# Side-chain replacements in a nanobody against an MgtE domain protein

An aspartate projected from a helix of the target, a bacterial magnesium transporter MgtE intracellular domain-containing protein, placing a negative charge beside a strip of hydrophobic side chains. A nanobody was modelled against this site. All structures and binding changes described here were computed, and none was measured experimentally.

Target sequence: MKKYFYSHIIEIDSIILELNKLDLSESEKTHLITLIDSSIHHVVLDAILSELSPEDKKIFLEHLSSDEHDKIWQLLNGKIENIENKIKKAAEALKEELRKDIKDTKENE

Starting nanobody, numbered sequentially along its chain: EVQLVESGGGLVQPGGSLTLSCAASGFTLSDYSAAWYRQAPGKKRELVAGILRSGSIEYMDSVKGRFTISRDNAKNSVYLQMNSLRAEDTAVYYCAAIGLEDGILRGYWGQGTLVTVSS

This is the structural model for those sequences.
């Protein structure tokens, strides 16, 4: 699973616990976790880009493509108020949707 | 070498209480999220309670207010205090320790302990 600049502030253990209710192999769980991680990544990026000016979007994407985590945080902290909370909140809605989908699958069986 | 061992199951009357214990050996339990699952014959596995690596605690709705999960790092153990037990709580209870290390899902499971709630 790829480590992103925000990996220290987003936790997916609660989703992993829900997946363990399903009769899945370890490789199937790992594959699903990879897909979930990618979905969270897109949601986080969408939230960040919605807060940045066109000029700052270009700078952000350059730092992202070069994997410059310190430069990413320097930009975001300078341009977006409460950026860590906004990132957490953006991911939280998707995480709760996924938890509900897993619970609903179990309950309908 | 790596082991989770559950204990504390048994026969209890409705309204009664039991404490389940899960002792870990061969690894440090606090590095993982710990959880109790249960499964009754012919039914799907349920996540009863979990204590995440972050310390956050979760319960399934039907046990909330009746069950309490806790962890004792000095004893490398996790516990489930079960109060106001009902017939529907009858199941084999499993302890699990779950984590993601280097992108690989690591999961350890106990053998289970039977809880029977019957008058």
């Amino acid at each position: 699973m790829k480590k992103y600049f925000y990996s220290h502030i987003i936790e997916i253990d609660s989703i992993i616990l829900e997946l363990n209710k399903l009769d899945l192999s370890e490789s199937e769980k790992t594959h699903l976790i990879t897909l979930i991680d990618s979905s969270i990544h897109h949601v986080v990026l969408d939230a960040i880009l919605s807060e940045l000016s066109p000029e700052d979007k270009k700078i952000f994407l350059e730092h992202l493509s070069s994997d410059e985590h310190d430069k990413i945080w320097q930009l975001l902290n300078g341009k977006i108020e409460n950026i860590e909370n906004k990132i957490k909140k953006a991911a939280e809605a998707l995480k709760e949707e996924l938890r509900k989908d897993i619970k609903d699958t179990k309950e309908n069986e | 070498e790596v082991q989770l061992v559950e204990s504390g199951g048994g026969l209890v009357q409705p309204g009664g209480s039991l404490t389940l214990s899960c002792a870990a050996s061969g690894f440090t339990l606090s590095d993982y999220s710990a959880a109790w699952y249960r499964q009754a014959p012919g039914k799907k596995r349920e996540l009863v309670a979990g204590i995440l690596r972050s310390g956050s605690i979760e319960y399934m709705d039907s046990v909330k207010g009746r069950f309490t999960i806790s962890r004792d790092n000095a004893k490398n153990s996790v516990y489930l205090q079960m109060n106001s037990l009902r017939a529907e709580d009858t199941a084999v209870y499993y302890c699990a320790a779950i984590g993601l290390e280097d992108g690989i899902l690591r999961g350890y499971w106990g053998q289970g302990t039977l809880v029977t709630v019957s008058s």

At the start, that aspartate, D13, met nanobody residues S33 and R53. CDR3 lay across target I12, I16, L17 and I33, while the framework reached target L17, N20, K21 and the C-terminus. Each mutant was made from the current lead and compared with it.

1. S54E/E58Y, both in CDR2, was predicted to weaken binding greatly. S54 had hydrogen-bonded to target E11, and E58 had formed a salt bridge with target R99 while lying near the like-charged E18. The mutant could not be placed reliably on the target. Repulsion from E11 or loss of the salt bridge may have contributed, but the two replacements could not be judged separately.

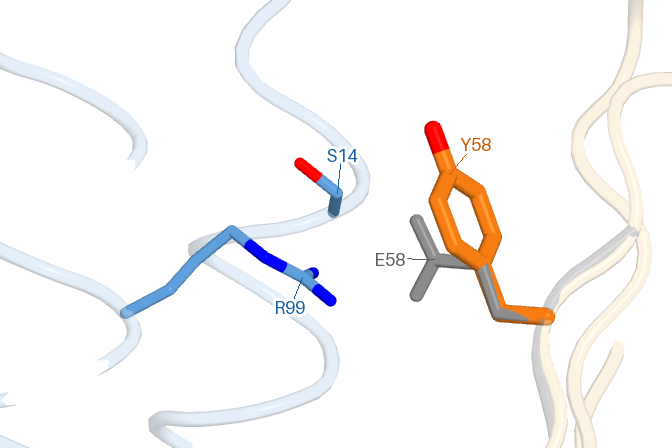
E58Y, overlaid on the earlier design's pose, with the old side chain gray, the new one orange, and target S14 and R99 blue. Throughout, dashed lines are the polar contacts of just the one model drawn; some don't hold up in repeat predictions, and the text doesn't count them.

2. S54I left predicted binding about the same and was not kept. Isoleucine only grazed target E11, where serine had made a hydrogen bond, suggesting that this bond contributed little.

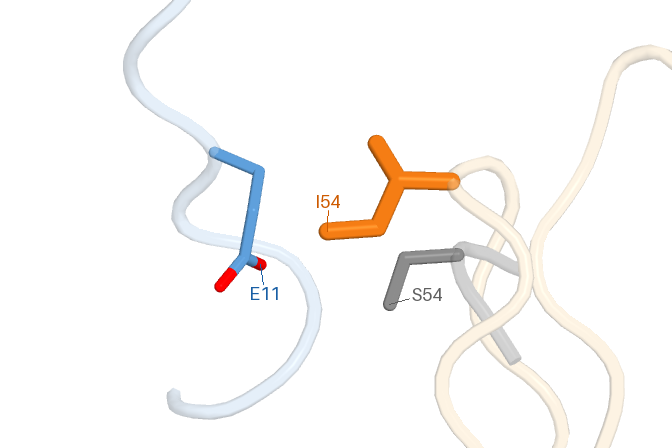
S54I beside target E11.

3. S33D, in CDR1, brought a large predicted loss. The serine had hydrogen-bonded to target D13, and no dependable binding arrangement emerged for the mutant. Placing one carboxylate against another probably turned an attraction into repulsion.

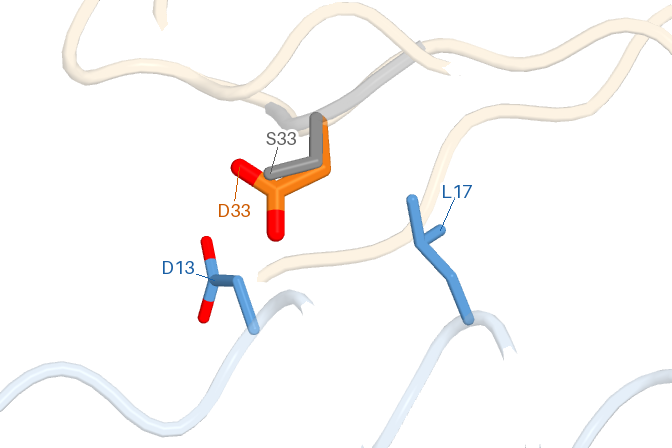
S33D, overlaid on the earlier design's pose, with target D13 and L17.

4. With L105Y in CDR3, the modelled interface improved. Leucine had rested against target I16, K29 and I33. Tyrosine kept these contacts, reached E26 and T30, and hydrogen-bonded to N20 and K29, with a backbone hydrogen bond to T30. Nanobody Y37 also gained a bond to target N20. A ring tipped with a hydroxyl seemed to suit this hydrophobic patch with its polar rim. The mutant became the current lead.

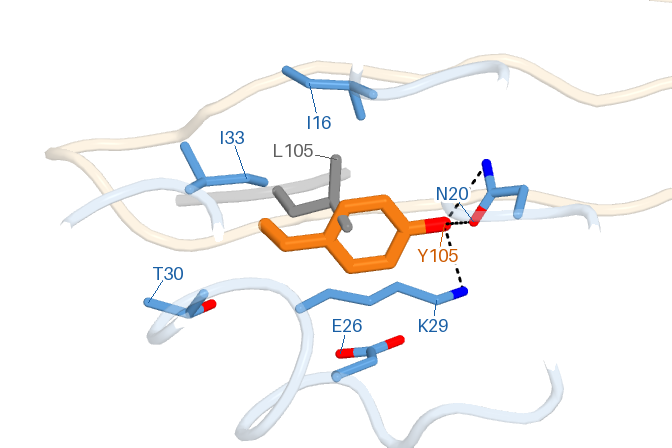
L105Y among target I16, N20, E26, K29, T30 and I33.

5. I98V/G99S, also in CDR3, was predicted to stabilize the complex. Valine retained isoleucine's contacts with target I16 and L17, and serine brushed D13 and I16, where glycine had lacked a steady partner. Neighbouring L100 gained packing against target I12 and a backbone hydrogen bond to D13. The loop may have settled more favorably, though neither replacement could be credited alone. Both were carried forward.

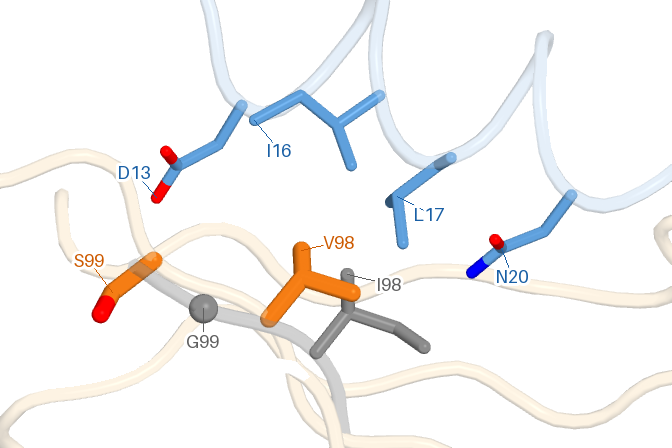
I98V/G99S with target D13, I16, L17 and N20.

6. E101T had a neutral predicted effect and was set aside. Neither residue at this CDR3 position made lasting contact with the target, which probably explained the indifference.

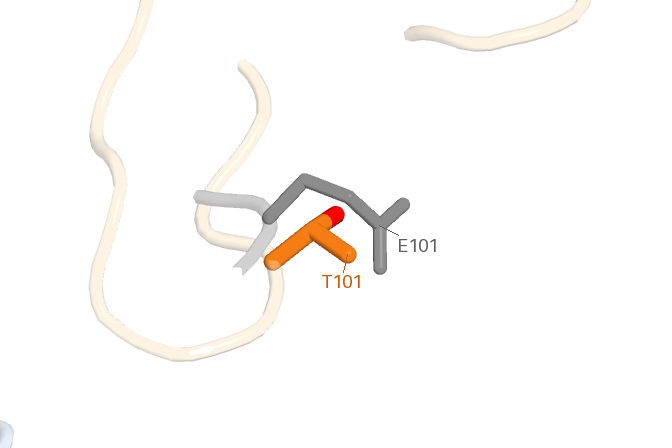
E101T, with no target residue close enough to be drawn.

7. L100Y was predicted to strengthen binding. In CDR3, leucine had touched target I12, I33 and D37 and made a backbone hydrogen bond to D13. Tyrosine preserved all of this, adding contact with I16 and a hydrogen bond to D37. Nanobody E101 also formed a salt bridge with target K2. The ring apparently covered the isoleucines while offering the aspartate a hydrogen-bond donor, which leucine lacks. This mutant became the current lead.

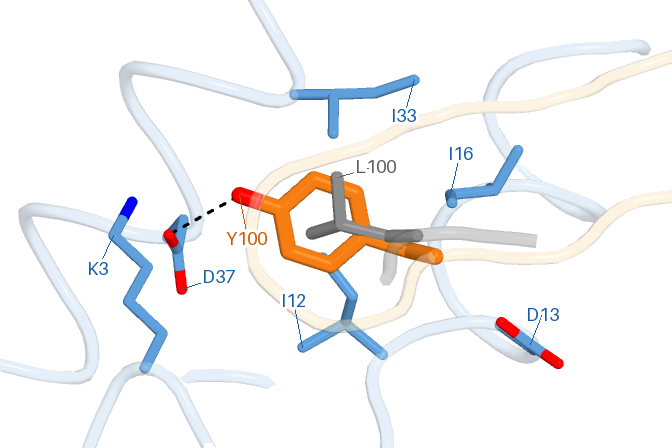
L100Y among target K3, I12, D13, I16, I33 and D37.

8. S33Y made the modelled interface deteriorate sharply. Tyrosine still hydrogen-bonded to target D13 and also reached I16 and L17, but framework K44 and R45 lost hydrogen bonds to the target backbone. The bulky ring may have shifted the whole nanobody, gaining local contacts at the expense of distant ones.

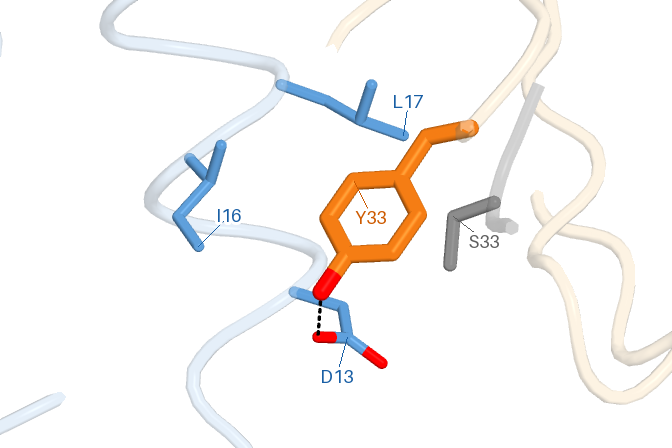
S33Y with target D13, I16 and L17.

9. For Y105L, a return to the starting residue, the predicted effect was negative. Leucine still lay against target I16, K29 and I33 but could not hydrogen-bond to K29, and some framework bonds disappeared too. This agreed with the fourth mutant, and the current lead kept Y105.

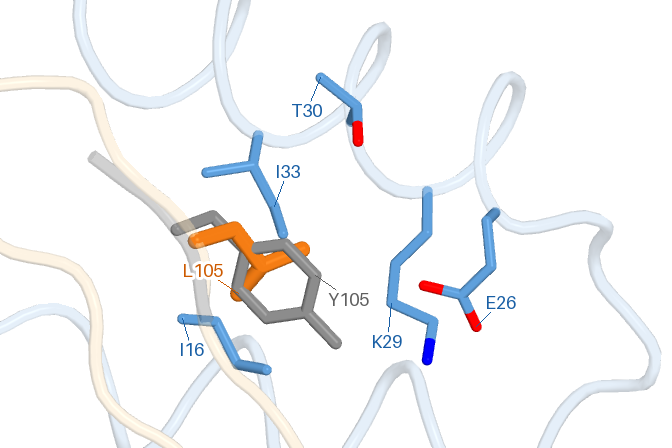
Y105L among target I16, E26, K29, T30 and I33.

10. S33K was predicted to destabilize the complex severely. Lysine exchanged serine's hydrogen bond to target D13 for a salt bridge and extended to I16 and L17, while framework R45 lost hydrogen bonds to target N20, L22 and K106. As with tyrosine, size was the likely problem, and a complementary charge did not compensate.

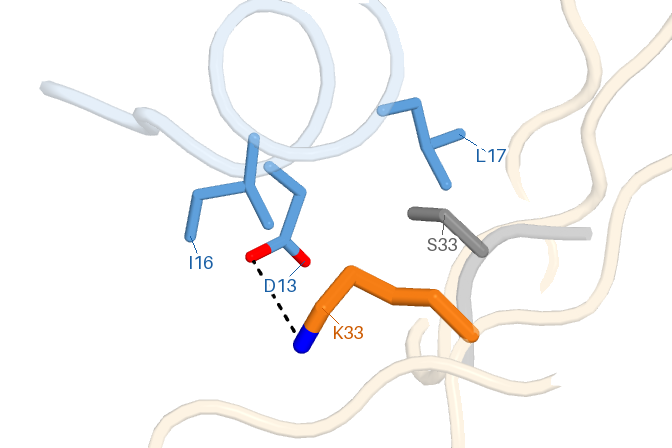
S33K with target D13, I16 and L17.

11. S33Y/R53K, spanning CDR1 and CDR2, had a strongly negative predicted effect. Y33 again spread over target D13, I16 and L17, and framework hydrogen bonds were again lost. K53 hardly reached D13, with which arginine had formed a salt bridge. Because S33Y alone had already fared badly, the cost of R53K remained unclear.

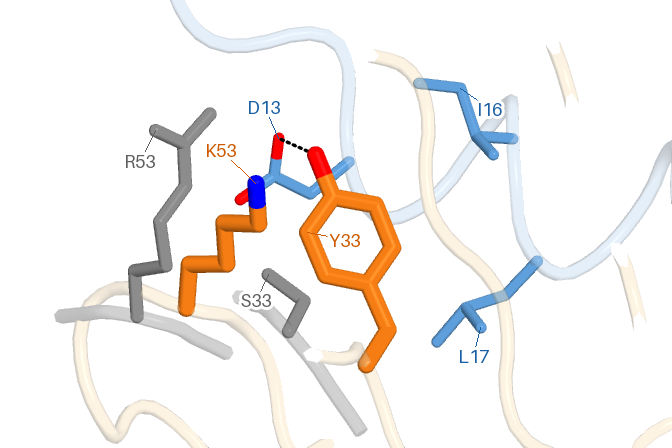
S33Y/R53K with target D13, I16 and L17.

12. S99R produced no clear change in predicted binding, so serine stayed. Both residues only skimmed target D13. A positive charge near the aspartate was evidently not enough to create a salt bridge from this CDR3 position.

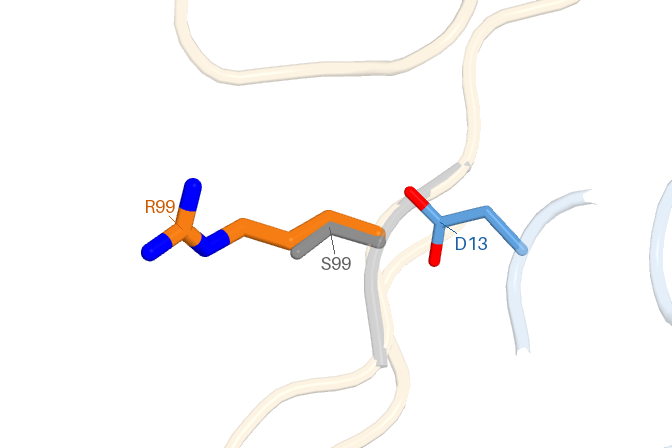
S99R near target D13.

13. Y100I gave a large predicted loss. Isoleucine maintained contact with target I12, I16, I33 and D37, but both the hydrogen bond to D37 and the backbone bond to D13 vanished. Hydrophobic packing alone seemed a poor substitute for tyrosine.

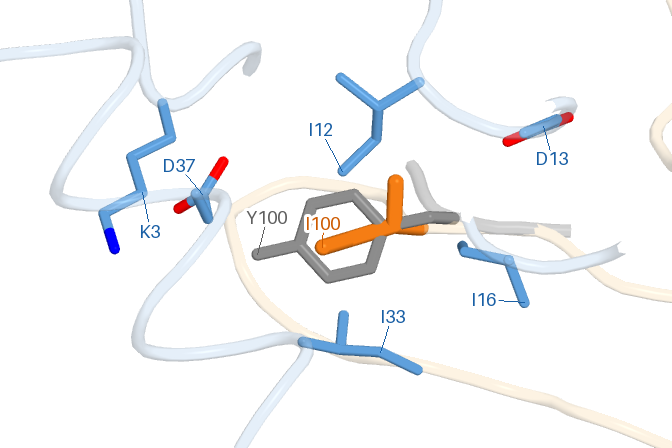
Y100I among target K3, I12, D13, I16, I33 and D37.

14. A35L, in CDR1, was predicted to weaken binding substantially. Alanine had fitted against target L17, whereas leucine met N20 instead. Nanobody S33 lost its hydrogen bond to target D13, and Y37 lost its bond to the L17 backbone. The large loss suggested too little room for a bigger side chain against the helix.

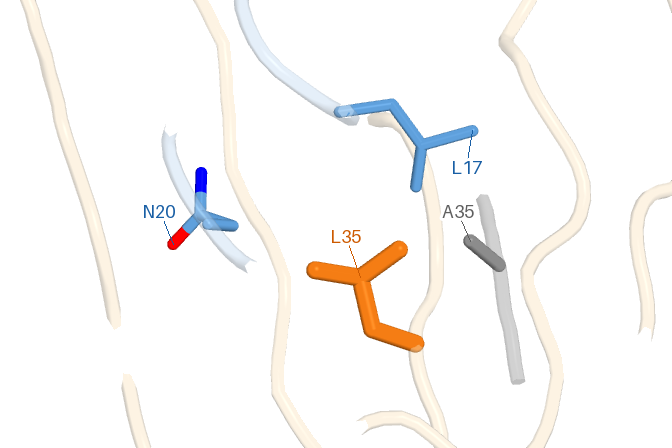
A35L with target L17 and N20.

15. With Y100M, the modelled interface deteriorated. Methionine kept the backbone bond to target D13 and contacts with I12, I33 and D37, but gave up I16 and the hydrogen bond to D37. Its flexible chain probably could replace neither the ring's breadth nor its hydroxyl.

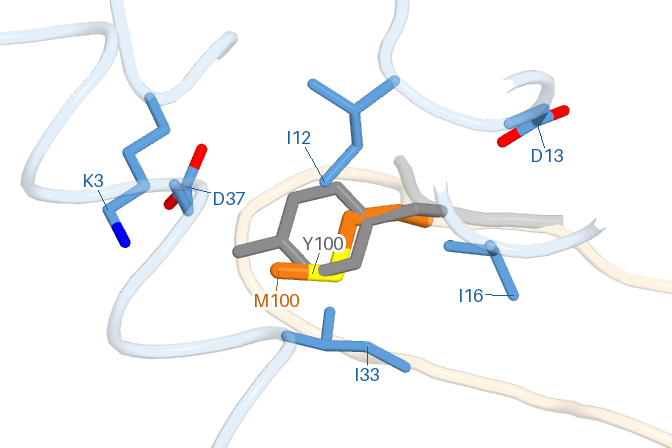
Y100M among target K3, I12, D13, I16, I33 and D37.

16. Y100V was predicted to destabilize the complex. Valine touched target I12, I16 and I33 but no longer reached D37. Like methionine, it preserved the backbone bond to D13, which may explain why both cost less than isoleucine.

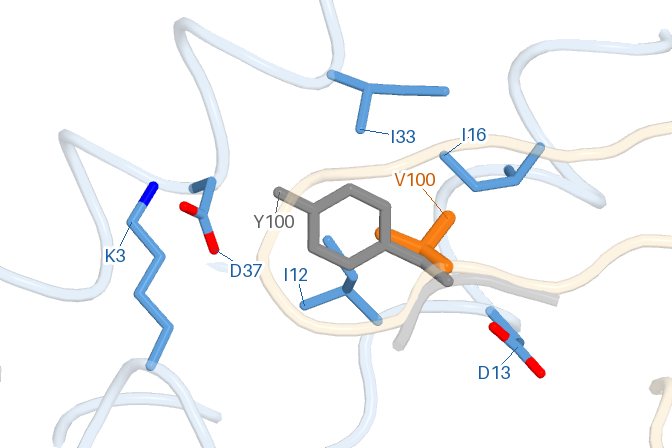
Y100V among target K3, I12, D13, I16, I33 and D37.

17. V98Y resulted in a predicted loss. Tyrosine retained valine's contacts with target D13, I16 and L17 and added a hydrogen bond to the D13 backbone. However, nanobody A35 parted from target L17, and Y37 lost its bond to target N20. The ring may have wedged its neighbours away from the helix.

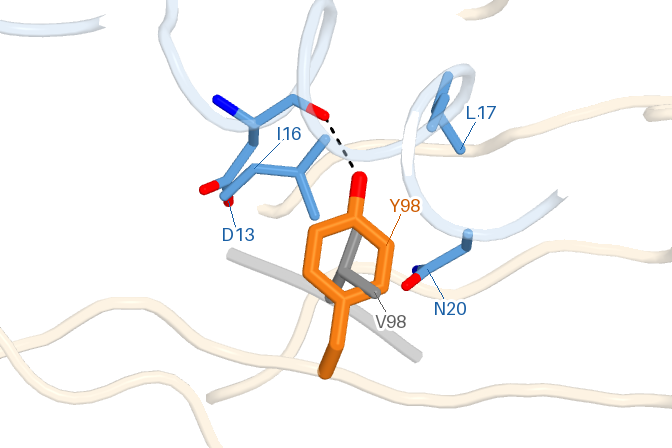
V98Y with target D13, I16, L17 and N20.

18. A34S/E101T left predicted binding essentially unchanged and was not adopted. In CDR1, position 34 made only glancing contact with target L17 as either residue. T101 gave up the salt bridge to target K2, which therefore appeared dispensable.

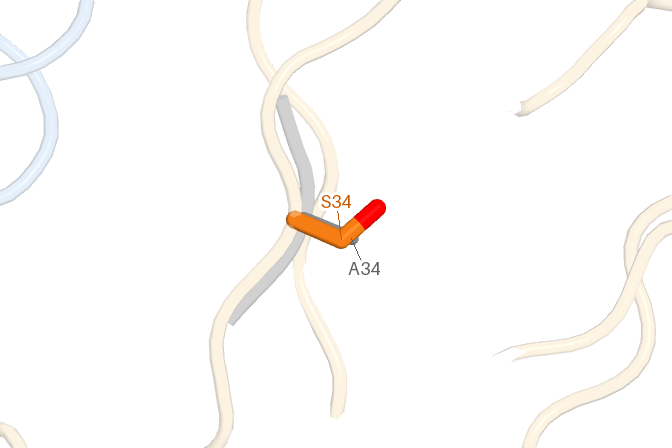
A34S, with no target residue close enough to be drawn.

The best design overall was the seventh mutant, which carried I98V/G99S/L100Y/L105Y. It was predicted to bind far better than the starting nanobody, and its interface was modelled with confidence.

Final nanobody: EVQLVESGGGLVQPGGSLTLSCAASGFTLSDYSAAWYRQAPGKKRELVAGILRSGSIEYMDSVKGRFTISRDNAKNSVYLQMNSLRAEDTAVYYCAAVSYEDGIYRGYWGQGTLVTVSS

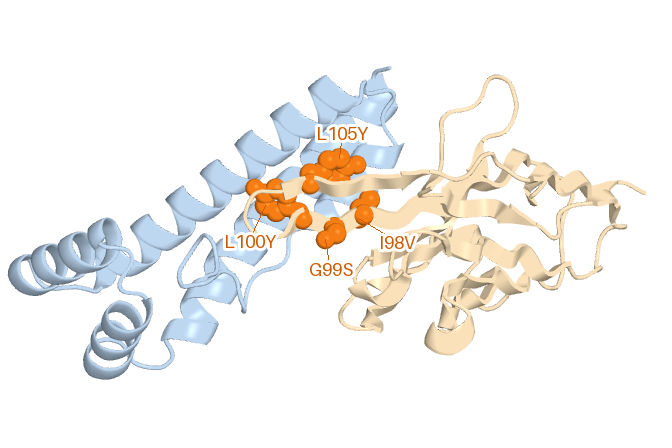
The whole final complex, with the target pale blue, the nanobody pale orange and the side chains that differ from the start as orange spheres.

Against this target, the predictions favored tyrosines at nanobody positions 100 and 105, covering target I16 and I33 while hydrogen-bonding to D37 and K29, respectively. Close to the helix bearing target D13 and L17, they favored compact side chains: serine at 33, alanine at 35 and valine rather than tyrosine at 98. Nanobody R53 supplied a salt bridge to D13, and framework Y37, K44, R45, L47 and W109 completed the interface, although none of these was varied alone. Positions 54, 99 and 101 tolerated the single replacements tried. The changes to avoid were an acidic residue at 33, bulk at 33, 35 or 98, and nonpolar, nonaromatic substitutes for either CDR3 tyrosine. An extra hydrogen bond or salt bridge did not ensure a predicted gain when contacts elsewhere were lost with it.